User: The target is the protease stability complex PrcB-like protein from Nonlabens.

Target sequence: MKKIILFLFVSIVFVSCNSDDDSTSVPITLISENSLHGNGQEGIIEQNRVITDSVTWNNLIASMDSVNMVSDQFTETIIDFNTYTVIAVFDEVRPSSAYDLEVHIFQNTSNIIVDVNNINFGENEFNIVQQPFYIVKIENSNLPIVFQ

Starting minibinder: NKKYELTEEEKALIKEAMKVIKKLREQFPRGTRENKLLRNVTGHLLPILNQGIGSEEAFKAIKELLEIIKTSEDKEIKVKAAKKILEILLELQ

Predicted starting complex, target first:
């Protein structure tokens, strides 16, 4: 949670505090939440992406589809970037099925927050090499998007 | 191993399996073991279609397990059947 502090005269008399409880949910449209199974051959490193144009979006899809046609399972592949922004989160390549991503998106007065949590269930039922990912779209906003 | 040529019926079965498993997955919160298991099932169904992996025996077993998932009223039984599907998919690969 980030607080905005406003100063007048460098004096701390005017401390402006944003309430830590001002956050609200951001409506999301799920595009895909799954894992890549190409043993890292897709060439996608661990990264957090904000995508605002079709060229960048189509290049990401091409990389994701380089081993398996994973975009066949997307809810949509053509995005109206005049209206929507894509948020894409990729974990690192993991050695087992115990690893996952949990992503929450919310906003406060200053930012859209993308809270990325890596999950390890601890017990490995399968020795599956996989790379979790989470892809959604949100309506365009004037608020900056920040990953944490 | 060797490339397997799926019949049109077998392709349709795998596509149906993806839909059924995705619908089951929606009943489990994100961050749960069940949700992750079911995402692994759909993730391993893709190589079956994309790379041509399979056997007649495997697809027969998957078809029977999928029918259990579609018709059971018990979520735990559905998840157990889905886990057996994943086991079959991993043995093929």
């Amino acid at each position: 949670m980030k607080k905005i502090i406003l100063f007048l005269f460098v004096s701390i008399v005017f401390v402006s505090c944003n309430s830590d409880d001002d956050s609200t949910s951001v409506p999301i449209t799920l595009i895909s939440e799954n894992s890549l199974h190409g043993n890292g051959q897709e060439g996608i490193i661990e990264q957090n992406r904000v995508i605002t144009d079709s060229v960048t979006w189509n290049n990401l899809i091409a990389s994701m589809d380089s081993v398996n046609m994973v975009s066949d399972q997307f809810t949509e592949t053509i995005i109206d970037f005049n209206t929507y922004t894509v948020i894409a989160v990729f974990d690192e390549v993991r050695p087992s099925s115990a690893y996952d991503l949990e992503v929450h998106i919310f906003q406060n007065t200053s930012n859209i927050i993308v809270d990325v949590n890596n999950i390890n269930f601890g017990e490995n039922e399968f020795n599956i090499v996989q790379q979790p990912f989470y892809i959604v779209k949100i309506e365009n906003s004037n608020l900056p998007i920040v990953f944490q | 191993n060797k490339k397997y040529e799926l019949t049109e019926e077998e392709k349709a079965l795998i596509k149906e399996a993806m839909k059924v498993i995705k619908k089951l997955r929606e009943q489990f919160p994100r961050g749960t073991r069940e949700n992750k298991l079911l995402r692994n099932v759909t993730g391993h169904l893709l190589p079956i279609l994309n790379q041509g992996i399979g056997s007649e025996e495997a697809f027969k077993a998957i078809k029977e397990l999928l029918e259990i998932i579609k018709t059971s009223e018990d979520k735990e039984i559905k998840v157990k059947a889905a886990k057996k599907i994943l086991e079959i998919l991993l043995e093929l690969q």

All structures and binding outcomes here are computed, and none has been measured.

The binder's Arg39, in helix 2, touches target Glu33 and Asn34 and forms a salt bridge with Asp100. Is weaker binding predicted with lysine in place of Arg39?

Model: No, much better binding is predicted. Lysine keeps those contacts and adds a salt bridge to target Glu33, which binder Arg25 now also engages. Its smaller charged tip may fit better between the two acids. This design becomes the parent sequence.

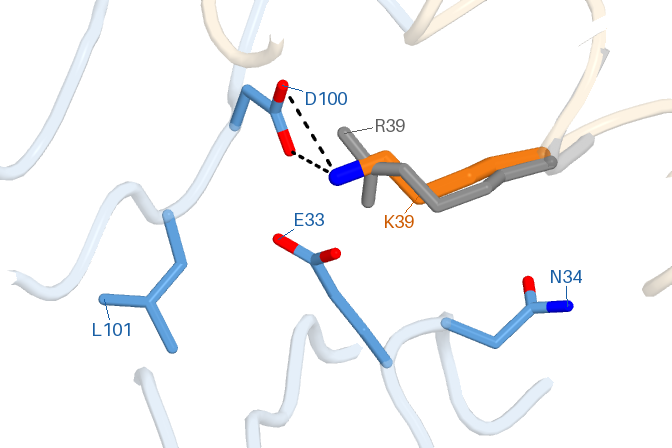
Lysine in place of Arg39 near target Glu33, Asn34 and Asp100, with the old side chain gray, the new orange and target residues blue. Each close-up shows one of several predicted models, with close polar atoms joined by dashes; only those that persist from model to model count as bonds in the text.

User: Binder Arg33, in helix 2, rests against target Phe121 and hydrogen-bonds to its backbone. Would valine in place of Arg33 be a gain or a loss?

Model: A predicted loss, so the parent stays. Valine makes no lasting contact, probably being too short, and it has no side-chain donor. Binder Lys22 and Lys36 also lose hydrogen bonds, though Lys36 gains another.

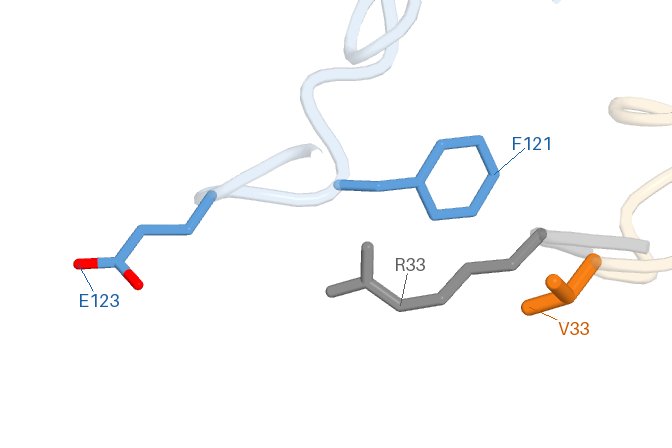
Valine in place of Arg33, with target Phe121 and Glu123.

User: Asn40, in helix 2, only grazes target His37, Ser97 and Ile128. Classify the effect on predicted binding of aspartate in place of Asn40.

Model: Increased, by prediction, and the edit is kept. Aspartate merely brushes target Ser97, and binder Arg25 and Lys36 each lose a hydrogen bond, so the contacts don't explain the gain.

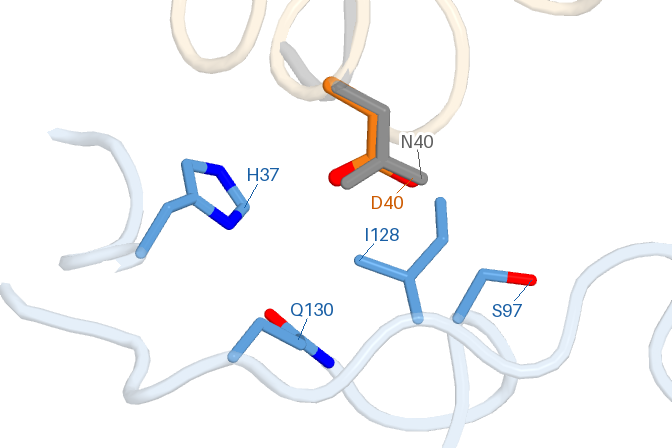
Aspartate in place of Asn40, with target His37, Ser97 and Ile128.

User: Leu46, in helix 2, lies against target Val70 and Gln73. Can I order asparagine in place of Leu46 without worrying about a predicted loss of binding?

Model: Yes, binding is predicted to improve. Asparagine still touches target Gln73 and hydrogen-bonds both to it and to the Met69 backbone. This patch apparently rewards an amide that can satisfy its polar groups. The edit joins the parent sequence.

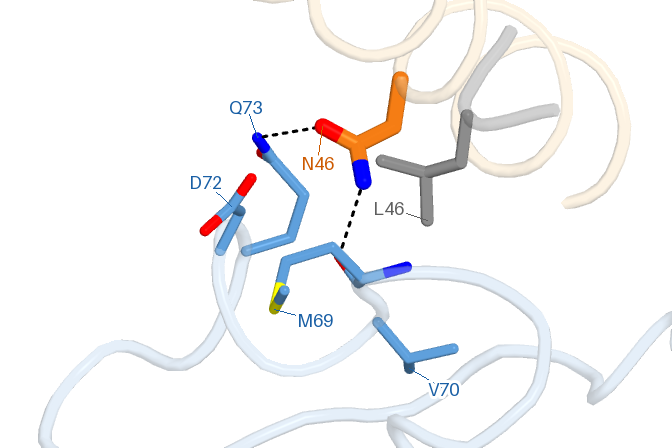
Asparagine in place of Leu46, with target Met69, Val70 and Gln73.

User: Lys39 now pairs with target Glu33 and Asp100 and touches Asn34. Good or bad for predicted binding: arginine in place of Lys39?

Model: Very bad, in the prediction, so lysine stays. Arginine keeps the salt bridge to target Asp100, but neither it nor binder Arg25 retains one to Glu33. This mirrors the first design and suggests that shape matters here as well as charge.

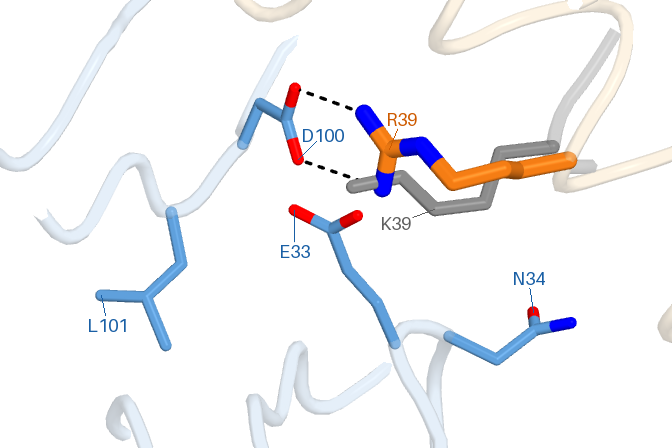
Arginine in place of Lys39, with target Glu33, Asn34 and Asp100.

User: In helix 2, His44 touches target His37, while Pro47 has no regular partner. Do phenylalanine in place of His44 and isoleucine in place of Pro47 make the modelled association less stable?

Model: No, the modelled association becomes more stable, and both edits carry forward. Phenylalanine contacts target His37 and Ile128, and isoleucine reaches His37 and Asn68. More nonpolar contact around His37 may help, as may removing a helical proline, but neither edit can be credited alone.

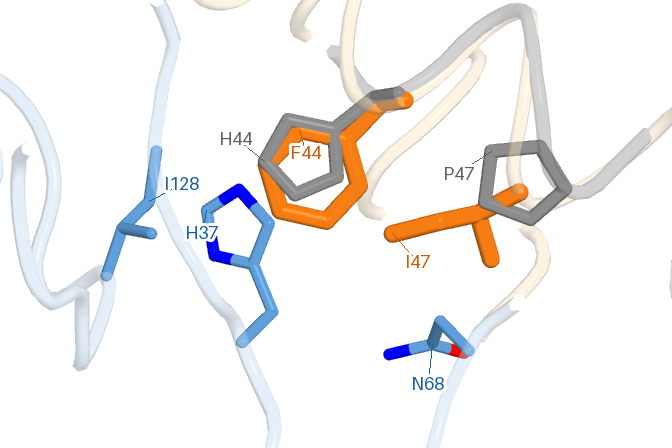
Phenylalanine in place of His44 and isoleucine in place of Pro47, with target His37, Asn68 and Ile128.

User: Lys22, in helix 1, hydrogen-bonds to target Gln73. Is weaker binding expected with asparagine in place of Lys22?

Model: No, comparable binding is expected, and the parent stands. The shorter asparagine loses touch with the target, while binder Asn50 gains contact with target Met69. The lost bond seems dispensable.

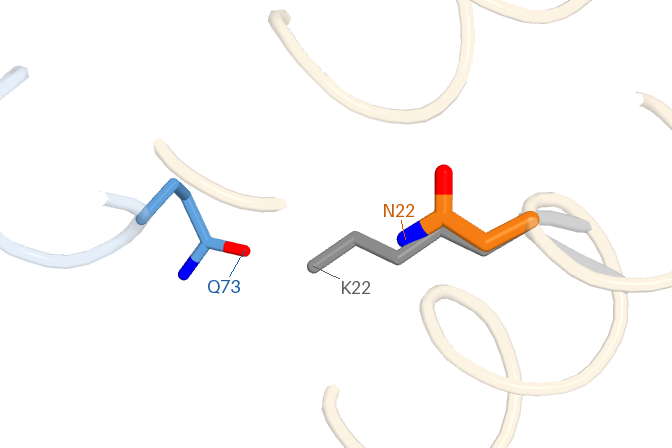
Asparagine in place of Lys22, with target Gln73.

User: Loop residue Thr32 grazes target Phe121, and Lys36 in helix 2 lies against Asp100 and Phe121. Would tyrosine in place of both Thr32 and Lys36 be a gain or a loss?

Model: A large predicted loss, so neither is kept. Binder Tyr32 finds no partner, Tyr36 keeps only target Phe121, and binder Arg33 loses its bond to the Phe121 backbone. Removing a positive charge beside target Asp100 could hurt, as could the added bulk; the edits' effects can't be separated.

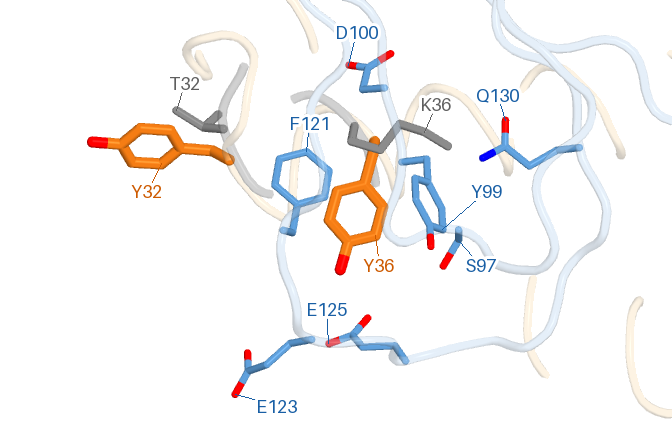
Tyrosine in place of Thr32 and Lys36, with target Asp100, Phe121 and their neighbors.

User: Arg30, in a binder loop, touches target Glu33 and forms a salt bridge with it. Classify the effect of asparagine in place of Arg30.

Model: Essentially unchanged, as computed, so arginine remains. Asparagine only skims target Glu33 and Glu102. The bridge may be redundant, with binder Arg25 and Lys39 also near Glu33.

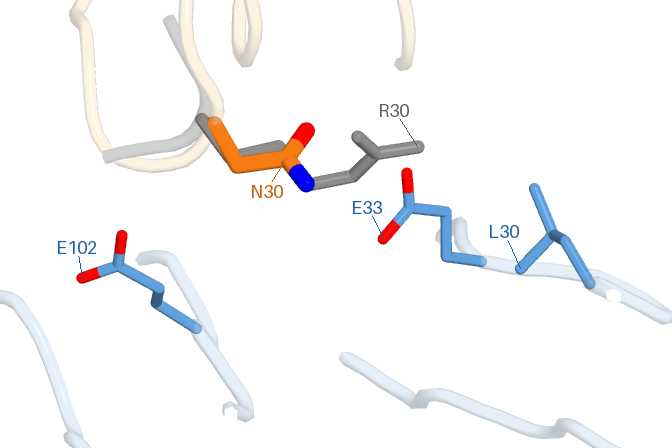
Asparagine in place of Arg30, with target Leu30, Glu33 and Glu102.

User: Leu90, in helix 4, sits against target Phe126 and Ile128. Can I safely order glutamate in place of Leu90?

Model: Yes, predicted binding holds steady, though the edit isn't adopted. Glutamate keeps both contacts, presumably through its methylene groups, and hydrogen-bonds to the backbone of target Asn127. Binder Lys36 and Asn46 also gain hydrogen bonds, without a net benefit.

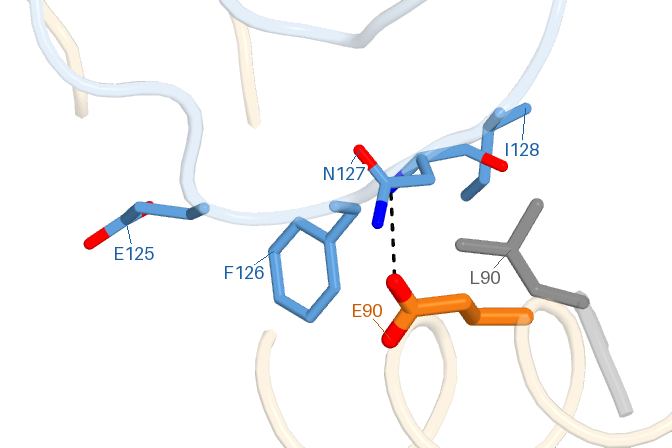
Glutamate in place of Leu90, with target Phe126, Asn127 and Ile128 and the old binder overlaid on the new pose.

User: Back to Arg30 and its salt bridge with target Glu33. Good or bad: proline in place of Arg30?

Model: Neither, according to the prediction, and the parent is retained. Proline gives up target Glu33 and touches Glu102 instead. Like asparagine, it suggests this loop position needs no charge.

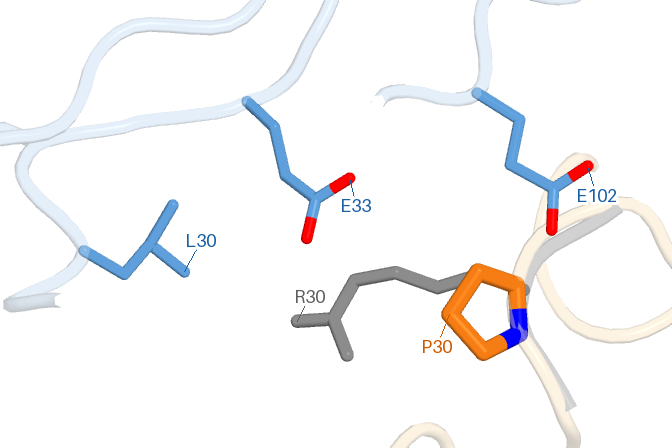
Proline in place of Arg30, with target Leu30, Glu33 and Glu102.

User: Leu86, in helix 4, contacts target Phe126. Does phenylalanine in place of Leu86 make the modelled association less stable?

Model: No, computed stability is about the same, so leucine stays. The ring reaches target Ile128 as well as Phe126, but leucine may already cover this hydrophobic patch adequately.

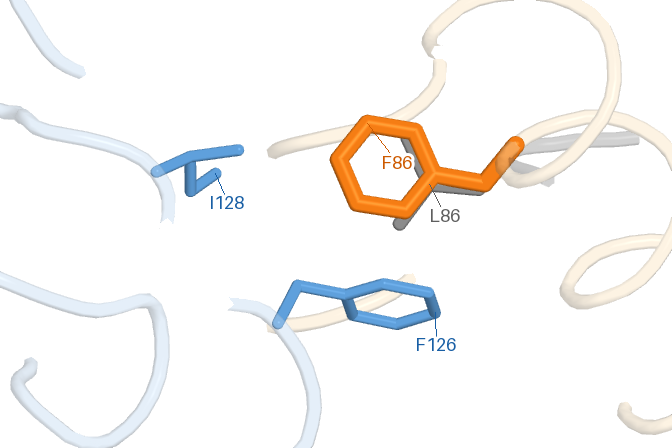
Phenylalanine in place of Leu86, with target Phe126 and Ile128.

User: Glu10, in helix 1, makes no consistent contact with the target. Is weaker binding predicted with aspartate in place of Glu10?

Model: No, similar binding is predicted, leaving the parent as it is. Aspartate keeps the charge and likewise lies away from the interface.

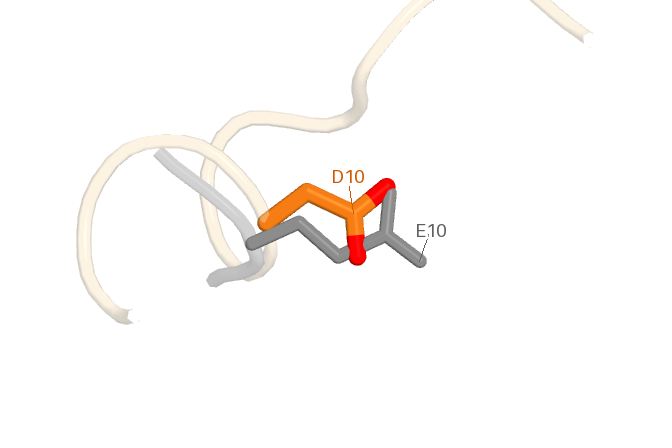
Aspartate in place of Glu10, with no target residue near enough to draw.

User: Met18 in helix 1 brushes target Gln73, and Thr42 in helix 2 hydrogen-bonds to target Asn34. Would phenylalanine in place of Met18, with aspartate in place of Thr42, be a gain or a loss?

Model: Neither one is predicted, and both edits are dropped. Phenylalanine makes fuller contact with target Gln73, which loses its bond to binder Lys22, and aspartate gives up the bond to Asn34. The changes may offset each other, or each may matter little.

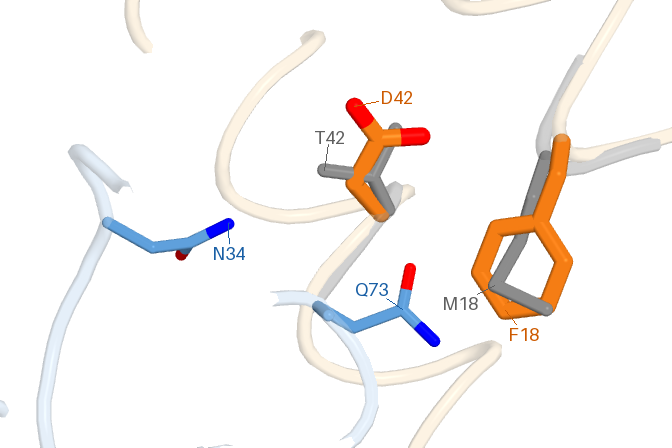
Phenylalanine in place of Met18 and aspartate in place of Thr42, with target Asn34 and Gln73.

User: Lys83, in helix 4, forms a salt bridge with target Glu125 and touches Phe126. Classify the effect of glutamate in place of Lys83.

Model: Decreased, in the prediction, so lysine is kept. Glutamate still touches target Phe126 but puts a negative charge beside Glu125, and repulsion is the likely cost. Binder Arg33 also shifts to Glu125, abandoning Phe121 and Glu123.

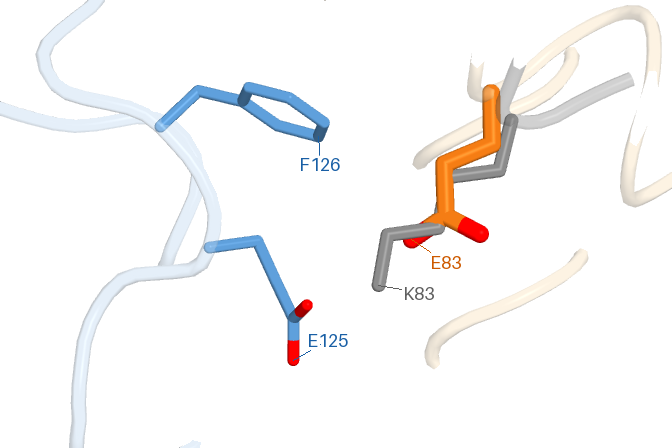
Glutamate in place of Lys83, with target Glu125 and Phe126.

User: In helix 2, Lys36 contacts target Asp100 and Phe121, while Gly43 grazes Asn34. Can I order proline in place of Lys36 and tyrosine in place of Gly43 without a predicted loss of binding?

Model: No, predicted binding drops sharply, and the parent stays. Proline keeps both contacts, and tyrosine touches target His37 and Val70 and hydrogen-bonds to Asn68. However, binder Lys39 loses its contact with target Glu33 and its backbone hydrogen bond to Asn34. Proline may distort the helix, or tyrosine may wedge it away; either could be responsible.

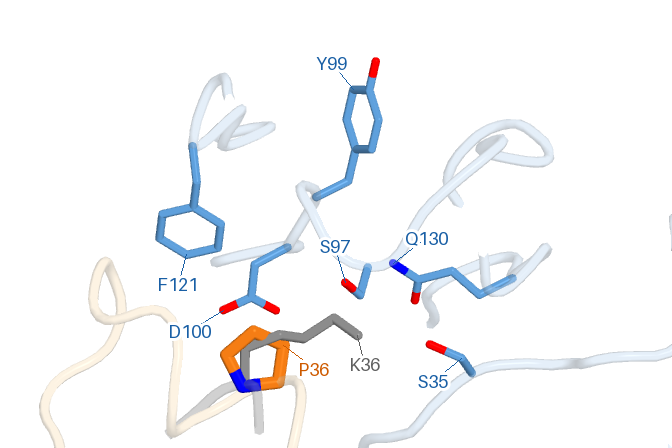
Proline in place of Lys36, with target Asp100, Phe121 and their neighbors.

User: Asn50, in helix 2, hydrogen-bonds to target Asp72. Good or bad: aspartate in place of Asn50?

Model: Neither, as modelled, so asparagine stays. Aspartate touches target Met69 and hydrogen-bonds to its backbone, perhaps offsetting repulsion from nearby Asp72.

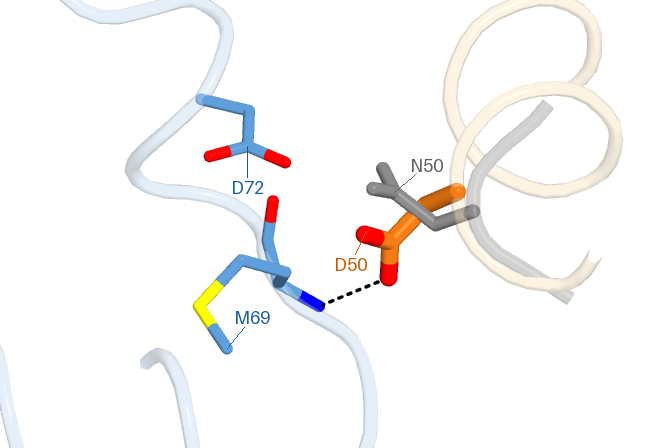
Aspartate in place of Asn50, with target Met69 and Asp72.

User: Which design is best overall, and what does this target want from a binder?

Model: The best carries Lys39, Asp40, Phe44, Asn46 and Ile47, all in helix 2. It is predicted to bind far better than the start, with a confidently modelled interface.

Final sequence: NKKYELTEEEKALIKEAMKVIKKLREQFPRGTRENKLLKDVTGFLNIILNQGIGSEEAFKAIKELLEIIKTSEDKEIKVKAAKKILEILLELQ

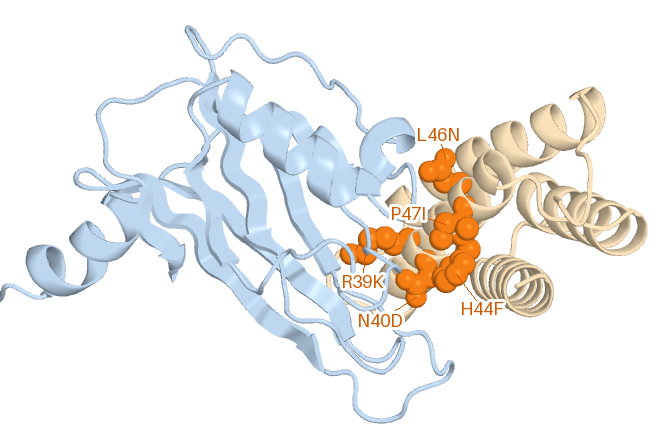
The final complex, with the target pale blue, the binder pale orange and side chains that differ from the start as orange spheres.

The predictions favor positive side chains along the target's acidic surface: lysine rather than arginine at binder position 39, near Glu33 and Asp100, and lysine at 83, facing Glu125. They also favor the long reach of binder Arg33 to target Phe121.

Further along helix 2, they favor an amide at 46 for target Met69 and Gln73, and the hydrophobic pair Phe44 and Ile47 around target His37. Aspartate is preferred to asparagine at 40, for unclear reasons. Binder positions 86 and 90 cover target Phe126 but tolerate the substitutions tried, as do 10, 22, 30 and 50.

The predictions argue against valine at 33, arginine at 39 and an acid at 83. Keeping Lys36 and the small Gly43 also looks prudent, although the large predicted losses involving them came from paired edits.